The target was a thioredoxin-like fold domain-containing protein from Chloroflexota.

Target sequence: MKVVYYKSIVCPRCIPTNRLIKRLKHTHPEIQVEEVEILTNMRRARADGVKHVPTIIAGTRRFYHAPTLEELVRAVKAAPESMNMA

Starting nanobody, numbered sequentially along the chain: QVQLQESGGGLVQAGGSLRLSCAASGTTLRSLPMGWYRQAPGKERELVAGIARSGSTVYADSVKGRFTISRDNAKNTVYLQMNSLKPEDTAVYYCAVITFDDDPGTPGPAYWGQGTQVTVSS

Predicted complex (target, then binder):
């Protein structure tokens, strides 16, 4: 179970999402969280189709603002960990 | 009409240090997000270091622990201290204002300076 969060130190709109991600890490340590600073990762962001920050990628879902913790956890748990076929 | 002027580049032996300066005219840099970028021959410009409005900083992995970005608002100047220089640091270094191209959007450079050459010999 993995969440990728694209953000930037120069992004004021990212502040509520930073707080949500901090809560997620604390309450759900079983979920892998990767925070990616877009200023130093523009090639990766382009490859992932990331066109703005904040962007959370959780399973098949993308969030462009901070969802509730429940919504984010539900999105991660609904995602196949590579497969639904297992 | 923002103009940025980089200075402090030059030729230095590996292991040496340089301090780059970025002075602004036509505007104040106070609380603006700023960045140092570099471009080696045949490569894209890449962010080396950035400093947010808050003073928070970010660095490319290749320069972490060796380079330090700082700002002096009273002098309207941003600095890049470069220590333990390596031949792979050879590039033209540019300062820029970091802006968003849309809202929402991604951050990126605007208002480039002319650049200053840094050459690190082995």
């Amino acid at each position: 179970m993995k969440v990728v969060y694209y953000k930037s130190i120069v992004c004021p709109r990212c502040i509520p999402t930073n707080r949500l991600i901090k809560r997620l890490k604390h309450t759900h340590p079983e979920i892998q969280v990767e925070e990616v600073e877009i200023l130093t990762n523009m090639r990766r962001a382009r490859a992932d189709g990331v066109k703005h920050v904040p962007t959370i990628i959780a399973g098949t879902r993308r969030f462009y603002h901070a969802p509730t913790l429940e919504e984010l956890v539900r999105a991660v748990k609904a995602a196949p960990e590579s497969m639904n076929m297992a | 009409q923002v103009q940025l002027q980089e200075s402090g580049g030059g030729l230095v032996q590996a292991g040496g240090s340089l301090r780059l300066s970025c002075a602004a005219s036509g505007t104040t840099l106070r609380s603006l997000p700023m960045g140092w970028y570099r471009q080696a021959p045949g490569k894209e410009r890449e962010l080396v270091a950035g400093i947010a409005r808050s003073g928070s900083t970010v660095y490319a992995d290749s320069v972490k622990g060796r380079f330090t970005i700082s700002r002096d608002n009273a002098k309207n100047t941003v600095y890049l201290q470069m220590n333990s220089l390596k031949p792979e640091d050879t590039a033209v270094y540019y300062c820029a204002v970091i802006t968003f191209d849309d809202d929402p959007g991604t951050p990126g450079p605007a208002y480039w300076g002319q650049g200053t050459q840094v050459t690190v010999s082995s």

All structures and outcomes described here were predicted by computation, and none was tested experimentally.

The first design carried D103F, in the binder's CDR3 loop, where the aspartate had only grazed target R13. Judged against the starting sequence, its predicted hold on the target was neither firmer nor looser. The phenylalanine found no lasting partner, so its ring probably buried little surface, and the mutation was dropped.

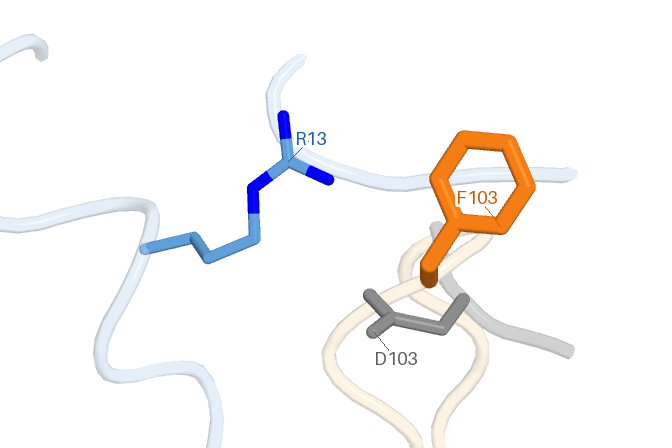
D103F near target R13, with the old side chain in gray, the new one in orange and the target in blue. Each close-up shows one of several predicted models, with close polar atoms joined by dashes; the text follows the consensus of the predictions, so the two can differ.

D102Y replaced the neighboring aspartate, which had made no stable contact with the target. Carrying it, the binder was improved in predicted binding. Y102 lay against target P12 and R13 and formed a backbone hydrogen bond to R13. Binder F100 also reached R13 and binder T106 hydrogen-bonded to target H52, although binder P107 lost target V10. An aromatic ring plausibly suited the proline ring and the long arginine side chain better than a small carboxylate had. This design became the parent sequence, the basis for further mutation.

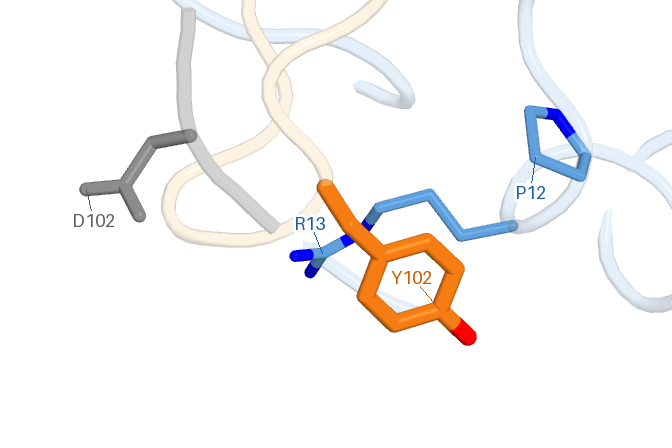
D102Y with target P12 and R13, the old binder overlaid on the new pose.

I51Y/I98V/F100I/P104L altered one CDR2 residue and three in CDR3. On the target, I51 had brushed I9, I98 had met V10 and L39, F100 had covered V10 through R13, and P104 had rested on H52 with a backbone hydrogen bond to R13. With these mutations, the binder likely ranked far below the parent sequence. No reliable pose emerged, so the cause could not be traced, though trimming the hydrophobic side chains at 98 and 100 may have contributed.

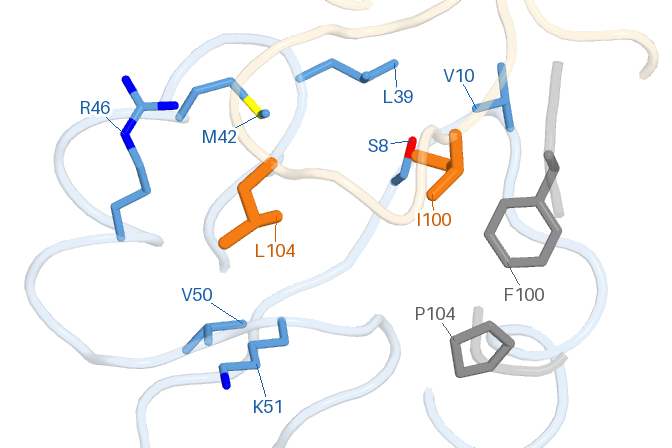
F100I and P104L, shown with target S8, V10, L39, M42, R46, V50 and K51.

S31N changed a CDR1 serine that had no regular partner on the target. Incorporating it was not expected to alter affinity. The asparagine was equally unengaged, as might be expected of a polar exchange outside the interface, and the parent sequence was retained.

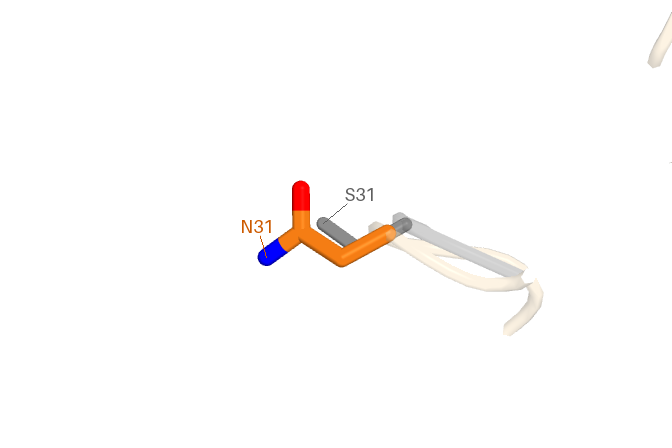
S31N in the binder's CDR1.

G105I put a branched side chain on the CDR3 glycine whose backbone had hydrogen-bonded to the backbone of target V53. Judged against the parent sequence, the variant's modelled hold was looser. I105 leaned on target R13 instead of pairing with V53. Binder F100 lost R13, and Y102 lost both P12 and its bond to R13, while T106 gained a bond to the backbone of target K51. Glycine probably allowed a close approach of the two backbones that isoleucine obstructed.

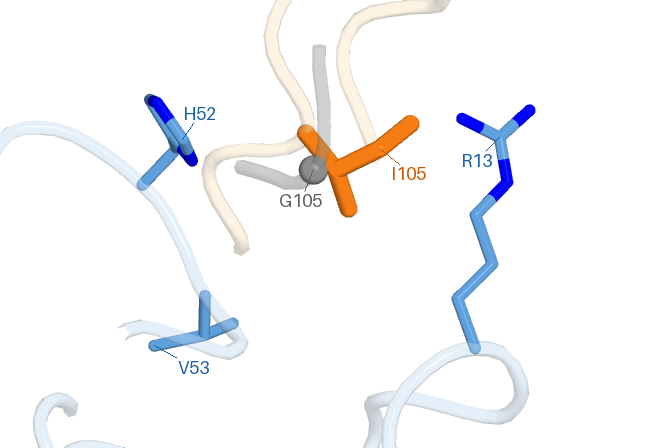
G105I with target R13, H52 and V53.

A52S/P104T changed a CDR2 alanine lying against target I9, and the CDR3 proline that had contacted target H52 and R13. Carrying both, the binder showed better predicted binding than the parent sequence, and took its place. S52 stayed on I9, whereas T104 only skimmed target K51 and H52. Binder F100 lost target V53, Y102 no longer lay against R13, and a salt bridge from binder E44 to target R46 disappeared. These contacts did not explain the gain, and neither mutation could be credited alone.

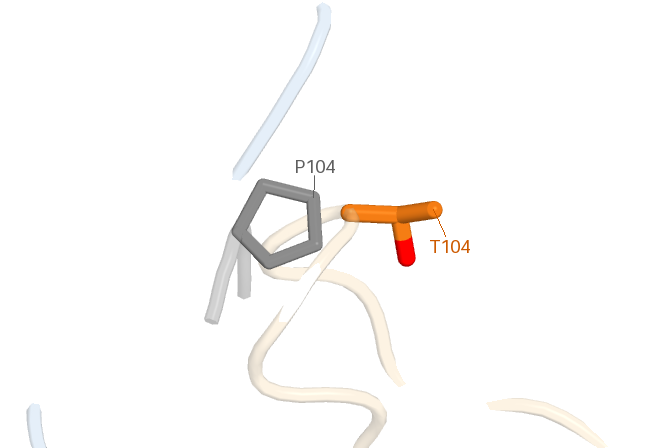
P104T, with the old binder overlaid on the new pose.

T99Y/G105T/P107E/G108N rewrote much of CDR3. T99 and G108 had lightly touched target V10 and L39, respectively, G105 had paired with target V53, and P107 had nestled among target S8, V10, I38 and L39. With this set, the design was predicted to rank far below the parent sequence as a binder. The pose shifted: T105 lay against target K51 and H52 without the V53 bond, E107 kept only L39, and Y99 and N108 had no stable partners. Binder F100 lost target C11 and R13, while Y102 reached C11 and V53. Placing a charge in a largely hydrophobic patch and breaking the backbone pairing were both plausible causes.

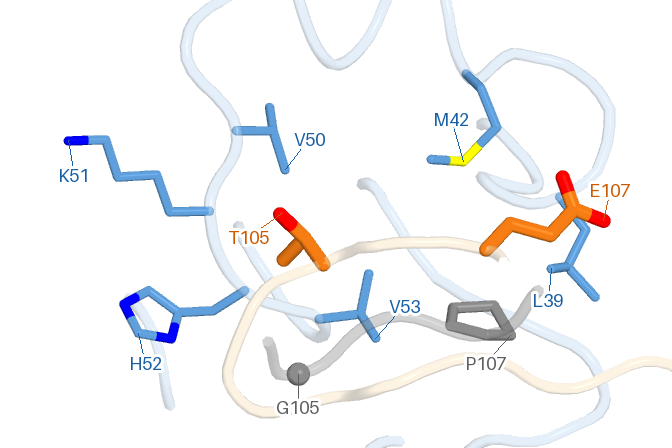
P107E and G105T with target L39, M42 and V50 through V53, the old binder overlaid on the new pose.

T99P changed only the threonine at the edge of target V10. Incorporating it was predicted to reduce affinity sharply. P99 made no lasting contact and binder F100 gained target V53, changes too modest to explain the result. Proline lacks an amide hydrogen and restricts the backbone, so it may have strained the segment that presented I98 and F100.

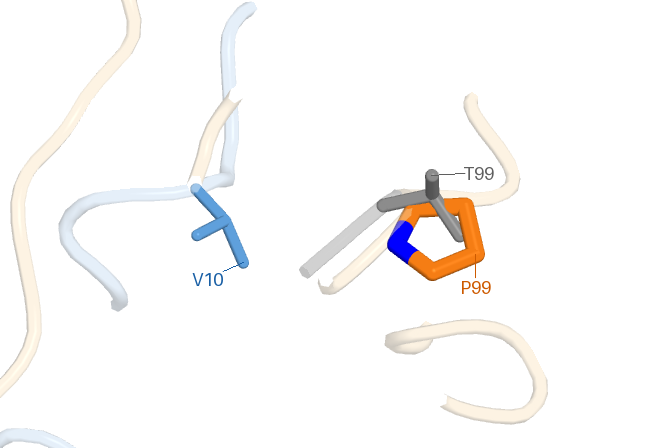
T99P beside target V10.

Y59H/F100L/Y102K/G105E combined a CDR2 mutation at the fringe of target T40 with three in CDR3. There F100 had spanned target V10 through R13, Y102 had covered P12, and G105 had bonded to V53. Against the parent sequence, this variant's computed hold was far looser. H59 remained peripheral, L100 made only glancing contacts, and K102 had no steady partner. E105 formed a salt bridge with target R13 but gave up the V53 bond. The new ion pair apparently could not make up for losing both rings and the backbone pairing.

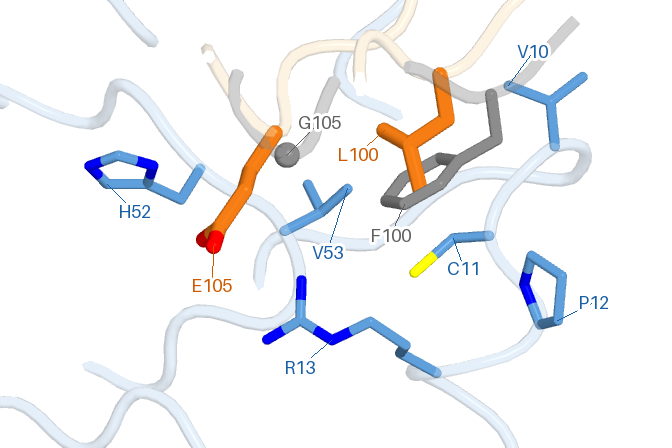
F100L and G105E with target V10, C11, P12, R13, H52 and V53.

P33N/R53S replaced a CDR1 proline resting on target V10 and a CDR2 arginine with no consistent contact. Carrying the pair, the binder was essentially unchanged in predicted binding, and the parent sequence stood. N33 still met V10 and S53 remained free, while binder F100 gained target V53 and S52 lost target I9. The contact with V10 seemed not to require proline.

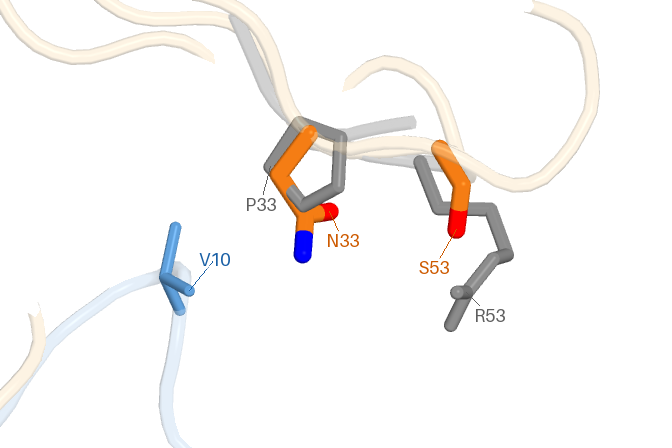
P33N and R53S, shown with target V10.

V58R/Y102P changed the CDR2 valine lying across target I9 and E37, and the tyrosine on target P12. With these mutations, the binder likely ranked below the parent sequence. R58 kept both contacts and formed a salt bridge with E37, but also came near the positive charge of target K7. P102 made a backbone hydrogen bond to target R13 but left P12 uncovered. Charge repulsion, loss of the aromatic ring, or both may have outweighed the salt bridge.

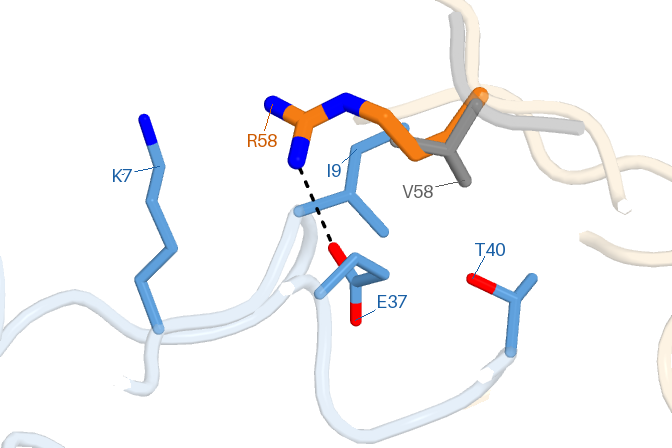
V58R with target K7, I9, E37 and T40.

S31N/P33N/T99R/D103E spanned CDR1 and CDR3. P33 had rested on target V10 and T99 had grazed it, while S31 and D103 had no stable contacts. Incorporating the four mutations was predicted to boost affinity, and the design became the parent sequence. The new residues touched the target much as the old ones had, and binder S56 gained a contact with target I9. The source of the gain remained unclear, although S31N and P33N had shown no benefit in earlier designs. The acceptance of arginine at 99 supported the idea that proline's problem there lay in the backbone.

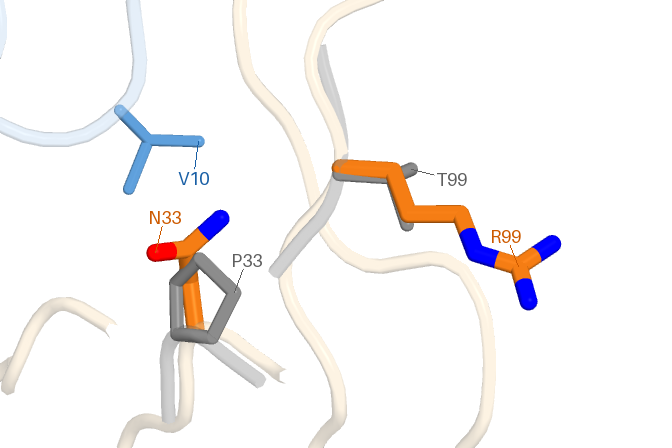
P33N and T99R beside target V10.

M34L/R53S altered CDR1 and CDR2 residues that had not engaged the target. Judged against the new parent sequence, the variant's predicted hold was about the same. Neither replacement found a partner. Binder Y102 lost its contact with target P12, apparently at little cost in this setting, and the mutations were not kept.

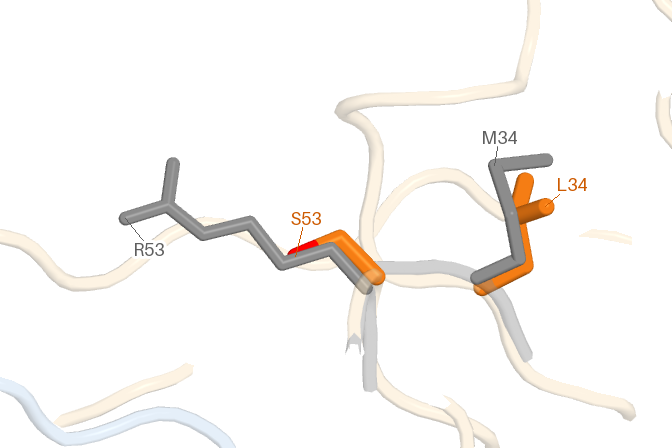
M34L and R53S in the binder.

L29I/R53S joined the same CDR2 mutation to one at a CDR1 leucine, also without a lasting target contact. Carrying them, the binder was unchanged in modelled binding relative to the parent sequence, which was retained. Both new side chains stayed out of the interface, the probable reason that they mattered so little.

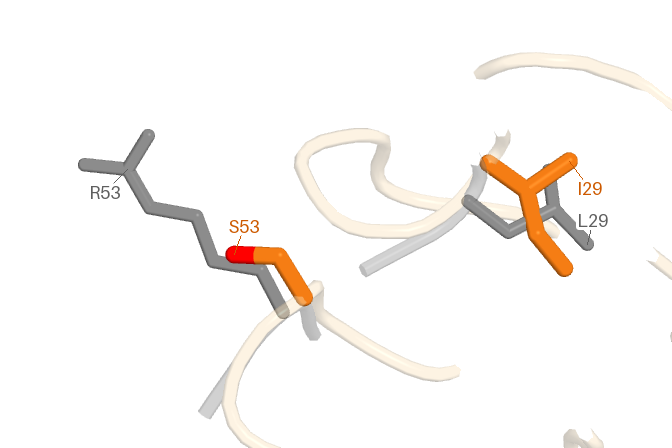
L29I and R53S in the binder.

I98F/G108I enlarged two CDR3 residues: I98 had sat against target V10 and L39, and G108 had brushed L39. With both, the design was expected to rank far below the parent sequence as a binder. F98 kept the same partners and I108 had none. Elsewhere, binder F100, Y102 and T106 lost target V10, P12 and H52, respectively. Added bulk at either position may have pushed the rest of the loop out of its fit.

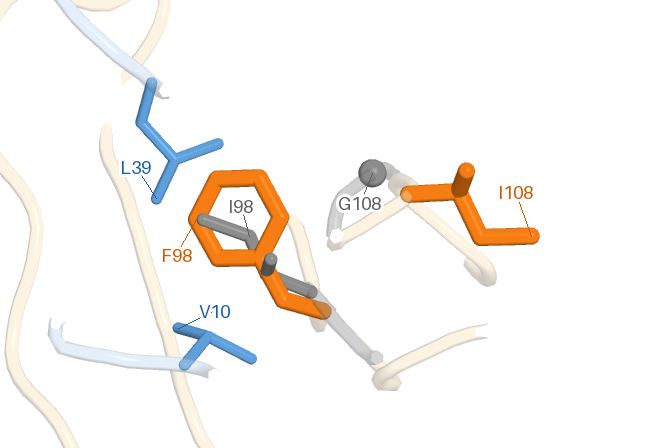
I98F and G108I with target V10 and L39.

L29I was then made alone, at the CDR1 position that lay away from the target. Incorporating it was predicted to leave affinity about where it was. The isoleucine made no stable contact either, consistent with a conservative exchange outside the binding surface, and it was not adopted.

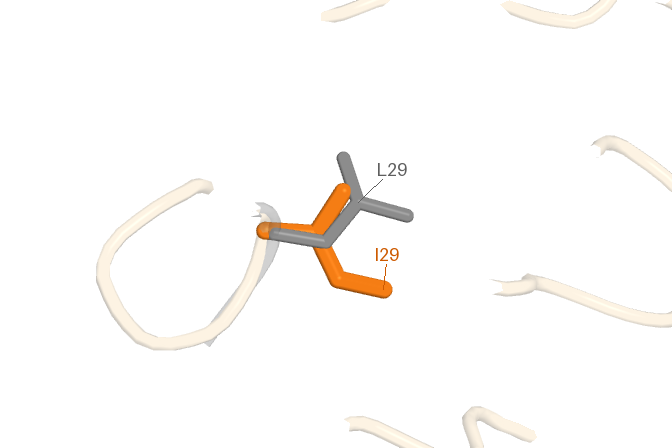
L29I in the binder's CDR1.

L29I/T104G combined that exchange with removal of the threonine side chain at 104, a residue that had skimmed target K51 and H52. Judged against the parent sequence, the variant's predicted hold was much looser. G104 only grazed K51, binder G105 lost its backbone bond to target V53, and Y102 left target P12. Because L29I alone had been neutral, T104G was the likely cause. Two consecutive glycines may have made the loop too flexible to keep those neighbors in place.

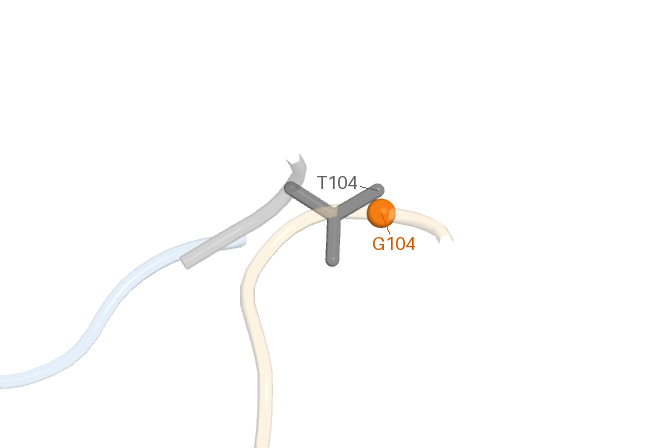
T104G, with the old binder overlaid on the new pose.

N33Q/S56G/V58K/T104D involved all three binding loops. On the target, N33 had contacted V10, S56 had met I9, V58 had covered I9 and E37, and T104 had lightly touched K51 and H52. Carrying these mutations, the binder was greatly impaired in predicted binding relative to the parent sequence. Q33 and K58 kept their predecessors' partners, but G56 only brushed I9 and D104 only brushed H52. Thinner coverage of I9, a positive charge at 58 or altered loop geometry at 104 could each have contributed.

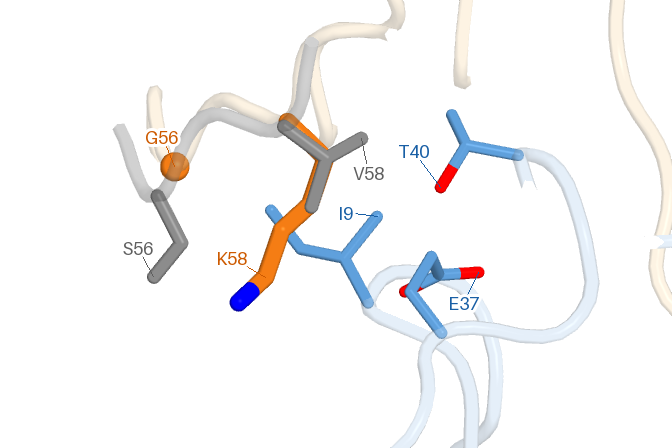
V58K and S56G with target I9, E37 and T40.

The best design overall was S31N/P33N/A52S/T99R/D102Y/D103E/P104T, which had a confidently modelled interface and was predicted to bind far better than the starting nanobody.

Final sequence: QVQLQESGGGLVQAGGSLRLSCAASGTTLRNLNMGWYRQAPGKERELVAGISRSGSTVYADSVKGRFTISRDNAKNTVYLQMNSLKPEDTAVYYCAVIRFDYETGTPGPAYWGQGTQVTVSS

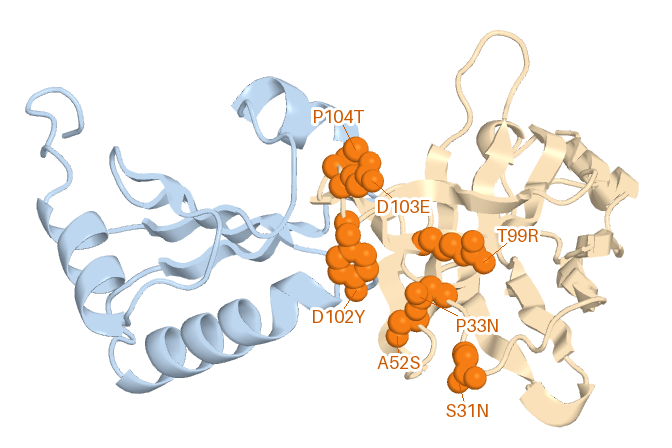
The final complex, with the target in pale blue, the binder in pale orange and side chains that differ from the start as orange spheres.

The predictions favored a binder whose CDR3 covered the target's hydrophobic loop residues with closely fitting side chains. These were an aliphatic I98 on target V10 and L39, an aromatic F100 across V10 through R13, and P107 among S8, V10, I38 and L39. A second aromatic residue, Y102 beside target P12 and R13, gave the only gain traced to a single mutation. Glycine at 105 permitted backbone pairing with target V53, which every replacement lost. It was best flanked by T104, probably for loop shape, and by T106 against target H52. Around this core, binder N33 met target V10, framework L47 met L39 and T40, and the compact, uncharged S52, S56 and V58 surrounded I9.

The predictions disfavored a side chain at binder position 105, proline at 99 and glycine at 104. With less certainty, because the mutations came in groups, they also disfavored removing the rings at 100 and 102, adding bulk at 98 and 108, and placing a charge at 58 or 107. The mutations tried at 29, 31, 34, 53 and 103 showed little effect of their own. Overall, designs that preserved hydrophobic fit and backbone pairing fared better than those that traded them for a salt bridge.